# Sequence Variants of a Minibinder for the Glycerol Uptake Operon Antiterminator Regulatory Protein

The target is the glycerol uptake operon antiterminator regulatory protein, possibly a single domain of it.

Target sequence: MILPAIRSMKDLEKFVVTQYSTCVILDMHIGHVSNYIQFLNQHQKSAFIHIDLIKGMSTDEYAAEYIIQRYKVDGIVSTKPKIIKRAKQLGVKTILRTFIIDSNALKKSYELIQSADPDFVEVLPGLLYKAIENIHKVTGKKIIAGGLIEYPEEVEKALAAGATYVTTSNKELWKHCEIK

Starting binder sequence: QDEAYSYLRDLLRYLFEEYFEDYEREYARYRRRYGSDEAMMEAYMAEYPDYFGDEFREIIRRLLRRLR

Predicted complex (target, then binder):
Amino acid sequence: MILPAIRSMKDLEKFVVTQYSTCVILDMHIGHVSNYIQFLNQHQKSAFIHIDLIKGMSTDEYAAEYIIQRYKVDGIVSTKPKIIKRAKQLGVKTILRTFIIDSNALKKSYELIQSADPDFVEVLPGLLYKAIENIHKVTGKKIIAGGLIEYPEEVEKALAAGATYVTTSNKELWKHCEIK
Amino acid sequence: QDEAYSYLRDLLRYLFEEYFEDYEREYARYRRRYGSDEAMMEAYMAEYPDYFGDEFREIIRRLLRRLR
């Protein structure tokens, strides 16, 4: 299953005509959030908003609270456990984003996941199939494989390792995973 | 291309925020000296080689080769 990654209104327009129900919005300016959410609502689609990447806003739990309350977003993505905890308190779905740069980062991820109790854990890069497997087995969390996945075989390997979703902005991968 | 650049930018932001107390100053210092996200990532990996596992390092090297 693909979780489409959106970086522009053009990407969003392509997403809403797919069979996918939910996307992740990346790399937007704070002034665009309203338009993106309004467009999604018009098409009965849902989004996770990546708080860490919103330009024009501080990255903290107060900014997350503002976005959630102001725009009624369905979910939040962050690398920061404080933001994940606050979002959960406000009743939205959460993705804790983890960069697994080495074995110490892997061990640290277990502590962060235990503390923040996210709904999903995103593992970056999505090519770390062993890390996906380990985090899924150890934590029982649903895993999102994100970053640098280019080929259908890599999507298949991530899913086989235990990922529930693969995030990508690659439109060929959106099509390959068979929108019906 | 956009996926690779987006990942690299997110990774750099994470690394600076996680490992520097005054990450905005350090990010500006790297930006001034190296100019691009690619060069900053190369410099960061060279300066802090022990932070990165072999598999991760190889994935990033492939990424950086694509962006040249």
């Amino acid at each position: 299953m693909i979780l489409p990654a959106i970086r522009s209104m053009k990407d969003l327009e392509k997403f809403v005509v797919t069979q996918y129900s939910t996307c992740v919005i990346l790399d937007m300016h704070i002034g665009h959030v309203s338009n993106y959410i309004q467009f999604l609502n018009q098409h009965q689609k849902s989004a996770f908003i990546h708080i860490d990447l919103i330009k024009g806003m501080s990255t903290d739990e107060y900014a997350a609270e503002y976005i959630i309350q102001r725009y009624k977003v369905d979910g939040i993505v962050s690398t920061k456990p404080k933001i994940i905890k606050r979002a959960k308190q406000l009743g939205v779905k959460t993705i804790l984003r983890t960069f697994i740069i080495d074995s110490n980062a892997l061990k640290k991820s277990y502590e962060l996941i235990q503390s923040a109790d996210p709904d999903f854990v995103e593992v970056l890069p999505g090519l770390l199939y062993k890390a996906i497997e380990n985090i899924h087995k150890v934590t029982g969390k649903k895993i999102i494989a994100g970053g640098l996945i280019e080929y259908p075989e890599e999507v298949e390997k991530a899913l086989a390792a235990g990922a529930t979703y693969v995030t990508t902005s690659n439109k060929e991968l959106w099509k390959h995973c068979e929108i019906k | 291309q956009d996926e690779a650049y987006s990942y690299l930018r997110d990774l750099l932001r994470y690394l600076f925020e996680e490992y520097f107390e005054d990450y905005e100053r350090e990010y500006a210092r790297y930006r001034r000296r190296y100019g691009s996200d690619e060069a900053m990532m190369e410099a960061y990996m060279a300066e802090y080689p022990d932070y990165f596992g072999d598999e991760f390092r190889e994935i990033i090297r492939r990424l950086l080769r694509r962006l040249r």

Every structure and every binding outcome described here was computed; none was measured in an assay.

**1.** Put simply, glutamine 1 to asparagine together with tyrosine 14 to tryptophan was predicted to make this binder stick to the target more tightly. Both substitutions were carried forward. Residue 1, at the binder's loose N-terminal end, had no steady contact before or after. Residue 14 lies on the binder's first helix, where tyrosine packed against the target's Phe99. Tryptophan kept that contact and added Thr79 and Ile101. A larger aromatic surface probably suits this mostly nonpolar patch, although the two substitutions were never separated.

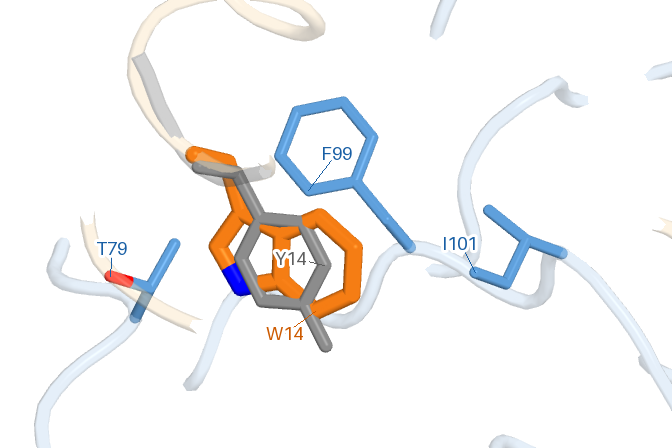
Tyrosine 14 to tryptophan, with the old side chain in gray, the new one in orange and the target's Thr79, Phe99 and Ile101 in blue. Throughout, dashed lines are the polar contacts of just the one model drawn; the text follows the consensus of the predictions, so the two can differ.

**2.** Entry: aspartate 2 to glutamate, binder against the target, with no real change predicted from the running best, which was kept. Residue 2 sits at the start of the first helix, where the binder's aspartate formed a salt bridge with the target's Arg7. Glutamate carries the same charge on a longer side chain, yet it made only slight contact with Arg7. Elsewhere, the binder's Glu18 gained a salt bridge with the target's Lys108, which may have offset the loss.

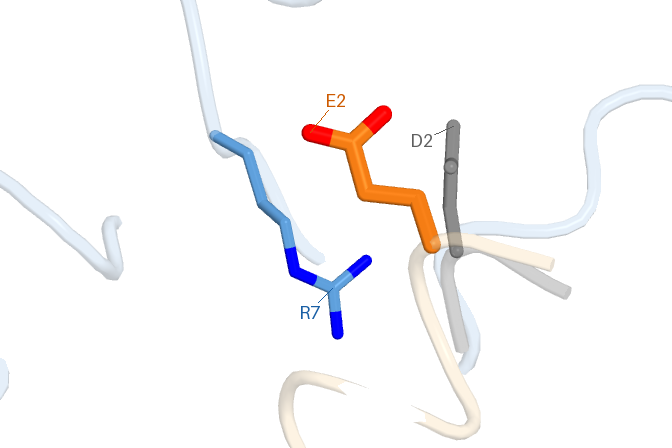
Aspartate 2 to glutamate, near the target's Arg7.

**3.** Given arginine 9 to lysine, the variant was expected to roughly equal the running best in binding the target, and it was not carried forward. This first-helix residue faces the target's Asp27, and arginine paired with it through a salt bridge. Lysine kept the bridge but also came close to the target's Lys55, which has the same charge. Preserving the positive charge probably explains why so little changed.

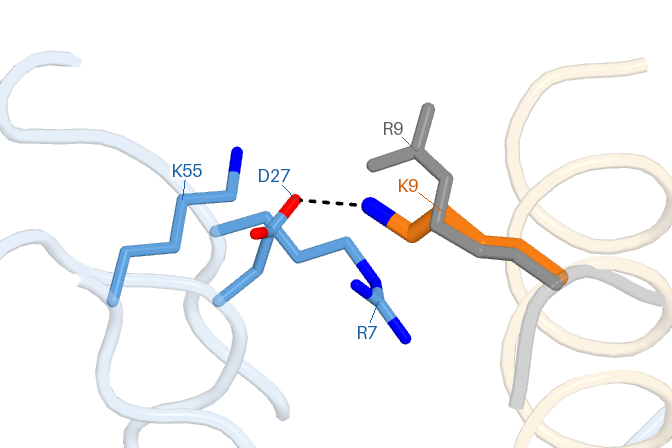
Arginine 9 to lysine, with the target's Arg7, Asp27 and Lys55.

**4.** Under alanine 4 to threonine together with glutamate 55 to alanine, predicted affinity for the target went down sharply, and the running best stood. Residue 4, on the first helix, only grazed the target's Leu148; threonine did the same and also grazed Glu150. Residue 55 is on the binder's last helix, where glutamate packed against the target's Leu128. The much smaller alanine hardly reached it. That lost packing may have contributed, but the pair was tested only together, so neither substitution can be blamed alone.

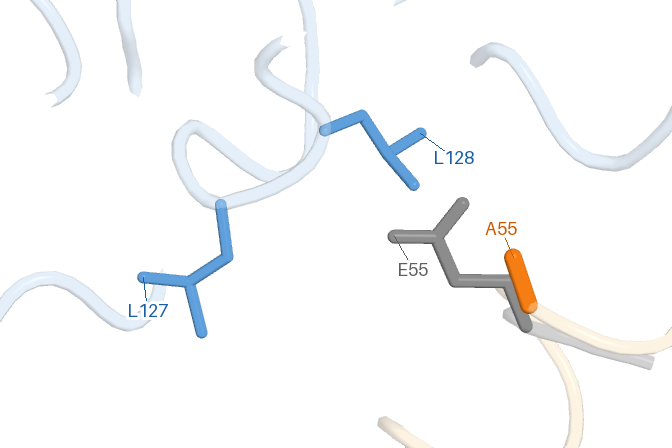
Glutamate 55 to alanine, near the target's Leu127 and Leu128.

**5.** Predicted binding with leucine 11 to aspartate worsened greatly, so the running best was unchanged. Leucine 11 is on the first helix and packed against the target's Phe99. With aspartate, the modelled position of the side chain was too uncertain for its contacts to be read. A likely reason for the drop is that a negative charge replaced a nonpolar side chain beside an aromatic ring.

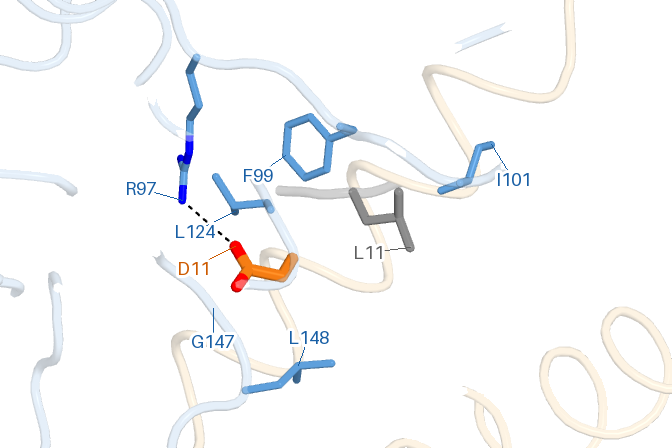
Leucine 11 to aspartate, with the target's Arg97, Phe99, Ile101, Leu124, Gly147 and Leu148.

**6.** Following tyrosine 51 to arginine, the binder–target complex showed improved predicted binding, and arginine 51 joined the running best. The residue sits in the loop before the binder's last helix. Tyrosine had only marginal contact with the target's Ile101 and Asp102, and arginine had much the same. The contacts therefore do not account for the gain. Arginine's positive charge near Asp102 could help, but no salt bridge was modelled.

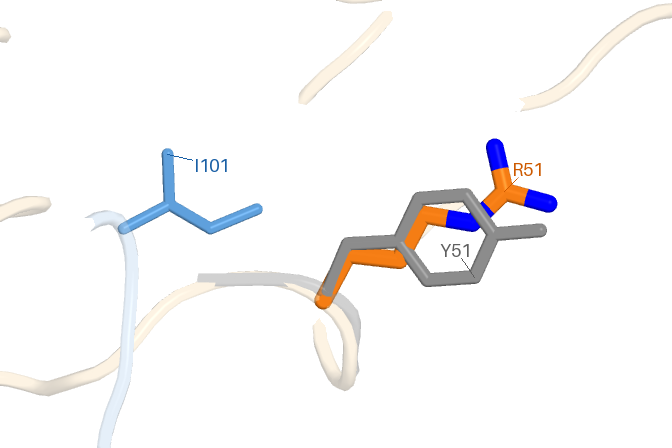
Tyrosine 51 to arginine, near the target's Ile101.

**7.** Put simply, leucine 11 to tyrosine was predicted to make this binder stick to the target much less tightly, and it was dropped. This is the same first-helix position where aspartate had been tried. Tyrosine still packed on the target's Phe99 and added Leu124, while the binder's Glu18 gained a salt bridge with the target's Lys108. However, the binder's neighboring Tyr7 lost its own packing on Phe99. The bulkier, more polar side chain may have displaced that neighbor, though the contacts alone hardly explain so large a drop.

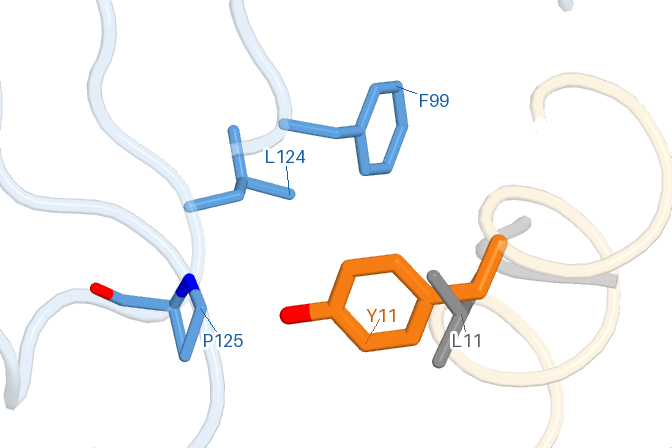
Leucine 11 to tyrosine, with the target's Phe99, Leu124 and Pro125.

**8.** Entry: leucine 63 to valine, binder against the target, with predicted binding about level with the running best, which stayed in place. Residue 63 lies on the binder's last helix, and leucine packed there against the target's Leu148. Valine, slightly smaller but also nonpolar, kept that contact. Similar chemistry at this spot probably explains the similar result.

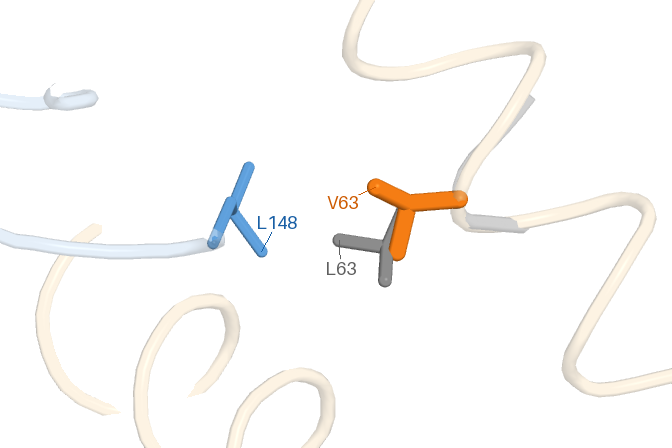
Leucine 63 to valine, against the target's Leu148.

**9.** Given asparagine 1 to histidine, the variant was expected to do about as well as the running best in binding the target, and asparagine was retained. Neither side chain held a steady contact from the binder's N-terminal end. The one recorded difference lay elsewhere: the binder's Tyr7 lost its packing on the target's Gly147. With no firm contact at position 1 itself, a small effect is unsurprising.

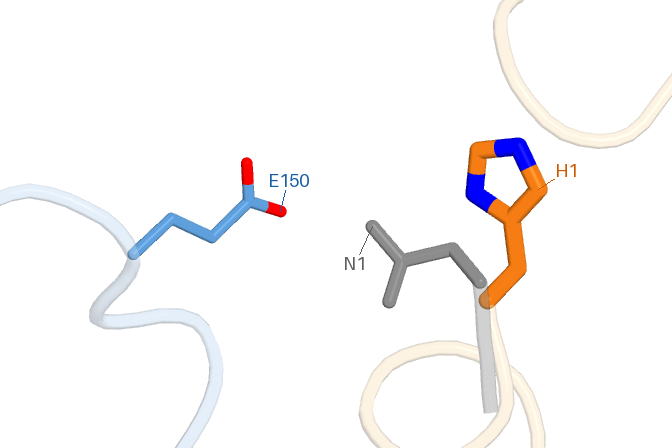
Asparagine 1 to histidine, with the target's Glu150.

**10.** Under glutamate 3 to arginine, predicted affinity for the target held roughly steady, and the substitution was not adopted. On the first helix, glutamate 3 hydrogen-bonded with the target's Thr168 and Ser169, including the backbone of Ser169. Arginine instead formed a salt bridge with the target's Glu150 and packed on Ser169 and Asn170. Meanwhile, the binder's Arg66 lost its own salt bridge with Glu150, and the backbone of the binder's Asp2 gained a hydrogen bond to the target's Arg7. One set of polar contacts appears to have been traded for another.

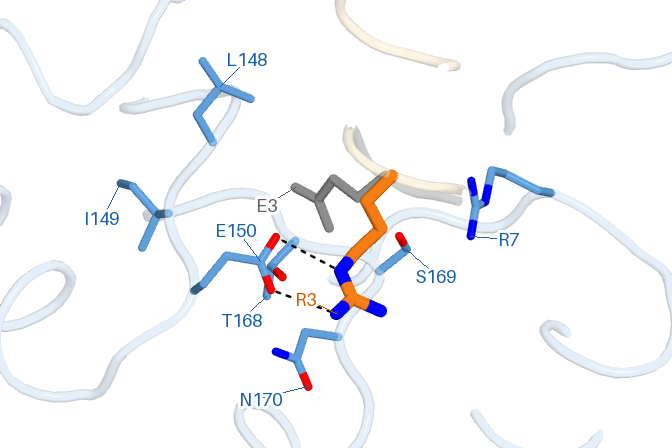
Glutamate 3 to arginine, with the target's Arg7, Leu148, Ile149, Glu150, Thr168, Ser169 and Asn170.

**11.** Predicted binding with arginine 13 to tyrosine and glycine 53 to tryptophan held about level, leaving the running best as it was. On the first helix, arginine 13 hydrogen-bonded to the backbone of the target's Asp52; tyrosine lost that bond and packed on Ile54. In the loop before the last helix, glycine 53 shared a backbone-to-backbone hydrogen bond with the target's Ile101. Tryptophan kept it, packed broadly from Ile100 to Ser103 and onto Leu106, and hydrogen-bonded to Ser103. The binder's Ser6, Glu18 and Arg51 also gained contacts, with the target's Asp27, Lys108 and Ile101 respectively. Why this much added contact brought no predicted gain is unclear, and the two substitutions cannot be separated.

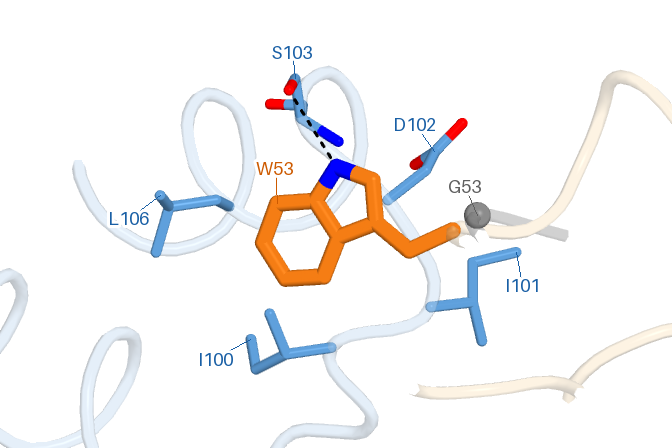
Glycine 53 to tryptophan, with the target's Ile100, Ile101, Asp102, Ser103 and Leu106.

**12.** Following tyrosine 7 to phenylalanine, the binder–target complex showed improved predicted binding, and phenylalanine 7 was carried forward. This first-helix residue packed against the target's Phe99, Leu124, Pro125, Gly147 and Leu148, and phenylalanine packed against the same residues. The binder's Ile59 also gained packing on the target's Leu128. The substitution removes only a hydroxyl group, which had no recorded hydrogen bond to the target, so a fully nonpolar ring probably suits these surroundings better.

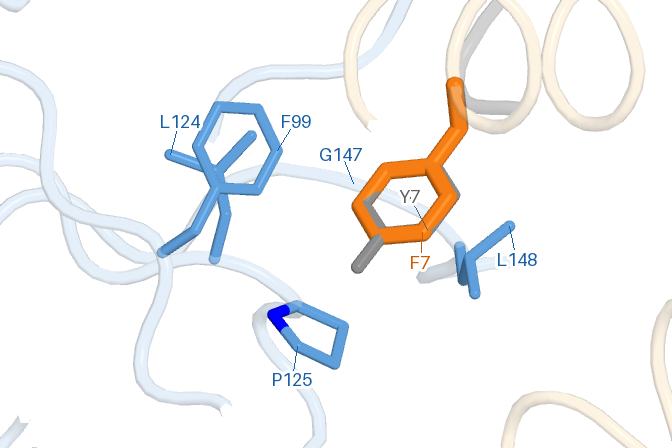
Tyrosine 7 to phenylalanine, among the target's Phe99, Leu124, Pro125, Gly147 and Leu148.

**13.** Put simply, glycine 53 to tyrosine with isoleucine 59 to tyrosine was predicted to make this binder stick to the target far less tightly, and both were dropped. In the loop, tyrosine 53 kept the backbone bond with the target's Ile101, packed on Ile101, Asp102 and Ser103, and hydrogen-bonded to the backbone of Ser103. On the last helix, isoleucine 59 had packed on Pro125, Leu127 and Leu128. Tyrosine kept Pro125 and Leu127, exchanged Leu128 for Leu148, and hydrogen-bonded to the backbone of Gly147. The binder's Asp10 and Phe52 gained packing on Phe99 and Ile101. A polar, bulkier side chain may fit poorly at position 59, but this pair does not isolate it.

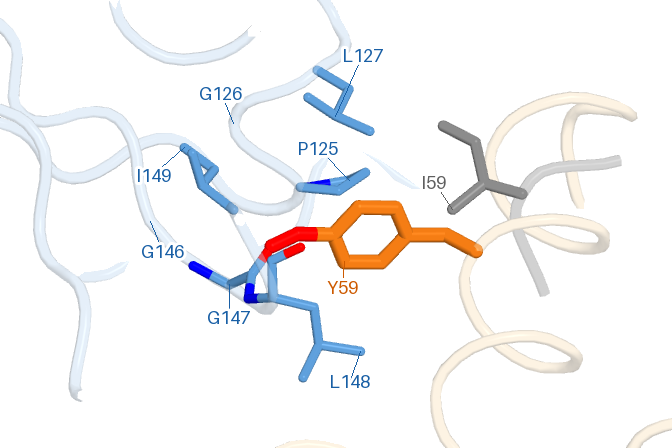
Isoleucine 59 to tyrosine, with the target's Pro125, Gly126, Leu127, Gly146, Gly147, Leu148 and Ile149.

**14.** Entry: phenylalanine 56 to tryptophan, binder against the target, a large predicted regression from the running best, which was kept. Phenylalanine 56, on the last helix, packed on the target's Ile100, Ile101 and Pro125. Tryptophan retained those contacts and added Phe99 and Leu128. At the same time, the binder's Ile59 lost its packing on Leu127 and Leu128. The larger ring system may have taken room that its neighbor needed.

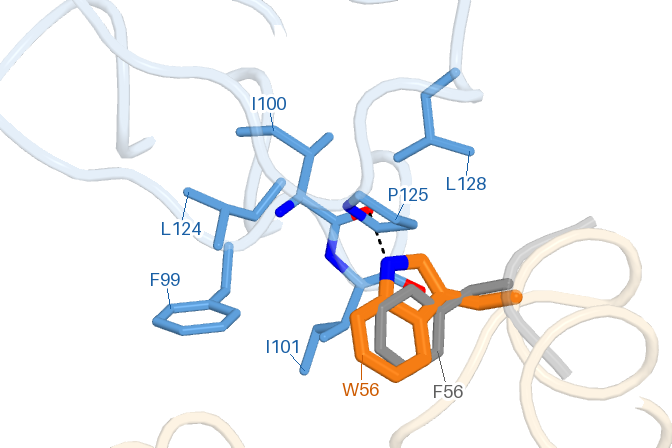
Phenylalanine 56 to tryptophan, with the target's Phe99, Ile100, Ile101, Leu124, Pro125 and Leu128.

**15.** Given isoleucine 59 to phenylalanine, the variant was expected to fall short of the running best in binding the target, so isoleucine stayed. Phenylalanine kept the last helix's packing on the target's Pro125 and Leu127 but replaced Leu128 with Leu148. Both side chains are nonpolar, so polarity cannot explain the loss; the aromatic ring's different size and shape may.

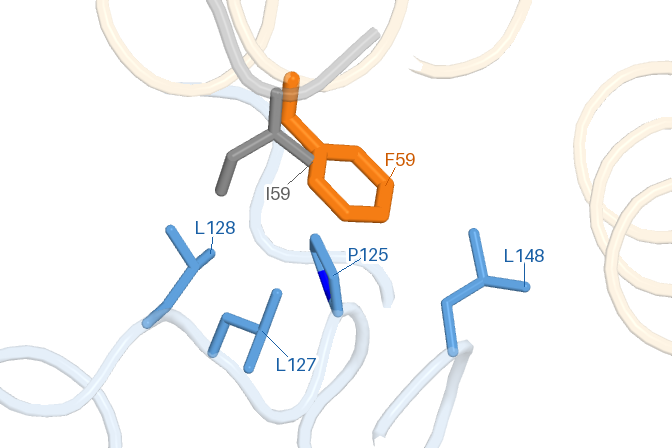
Isoleucine 59 to phenylalanine, with the target's Pro125, Leu127, Leu128 and Leu148.

**16.** Under arginine 68 to glutamine, predicted affinity for the target held about steady, and the arginine was kept. This is the binder's last residue, and neither side chain had a steady contact with the target. Removing a positive charge here seems to have mattered little, consistent with a position away from the interface.

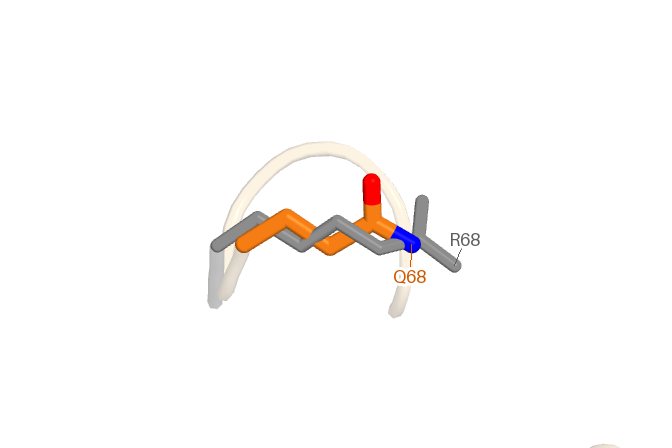
Arginine 68 to glutamine, with no target residue close enough to be drawn.

The overall best was the variant carrying asparagine 1, phenylalanine 7, tryptophan 14 and arginine 51. It was predicted to bind far better than the starting design.

Final binder sequence: NDEAYSFLRDLLRWLFEEYFEDYEREYARYRRRYGSDEAMMEAYMAEYPDRFGDEFREIIRRLLRRLR

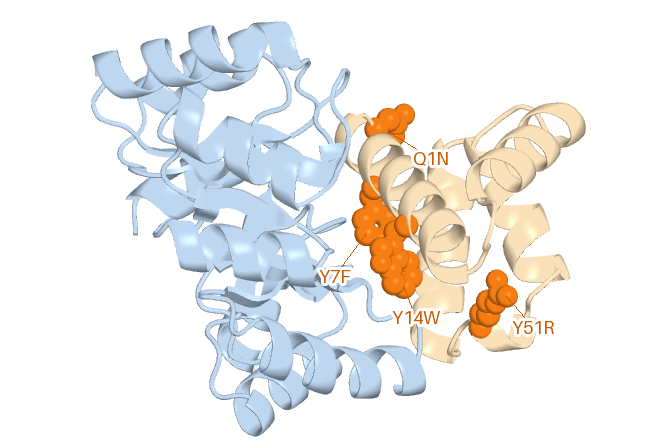
The whole final complex, with the target in pale blue, the binder in pale orange and the side chains that differ from the start as orange spheres.

What this target wants, according to the predictions, is a well-fitted nonpolar core with charged partners around it. On the first helix, they favor leucine at 11 against the target's Phe99, where both aspartate and tyrosine did far worse. They favor phenylalanine over tyrosine at 7, and tryptophan at 14, although that last gain arrived together with a change at position 1.

On the last helix, phenylalanine at 56 was favored over tryptophan, and isoleucine at 59 over phenylalanine. Tyrosine at 59 also appeared in a much weaker pair. Position 63 accepted either leucine or valine against Leu148. More contact was no guarantee of better predicted binding, so avoid enlarging a core side chain at its neighbors' expense.

Around the core, a positive side chain at 9 suits the target's Asp27, and either arginine or lysine served. The modelled salt bridges from the binder's Asp10 to Arg97, Glu17 to Lys80 and Arg66 to Glu150 are sensible to keep, though none of those binder residues was varied directly. Position 3 tolerated a reversal of charge. Arginine at 51 was favored for reasons the contacts leave open, while glycine at 53 kept its backbone bond with Ile101 and gained no clear advantage from an aromatic replacement. Be cautious about trimming glutamate 55, since its change to alanine was part of a much weaker pair. The binder's two ends, at 1 and 68, offer little predicted leverage.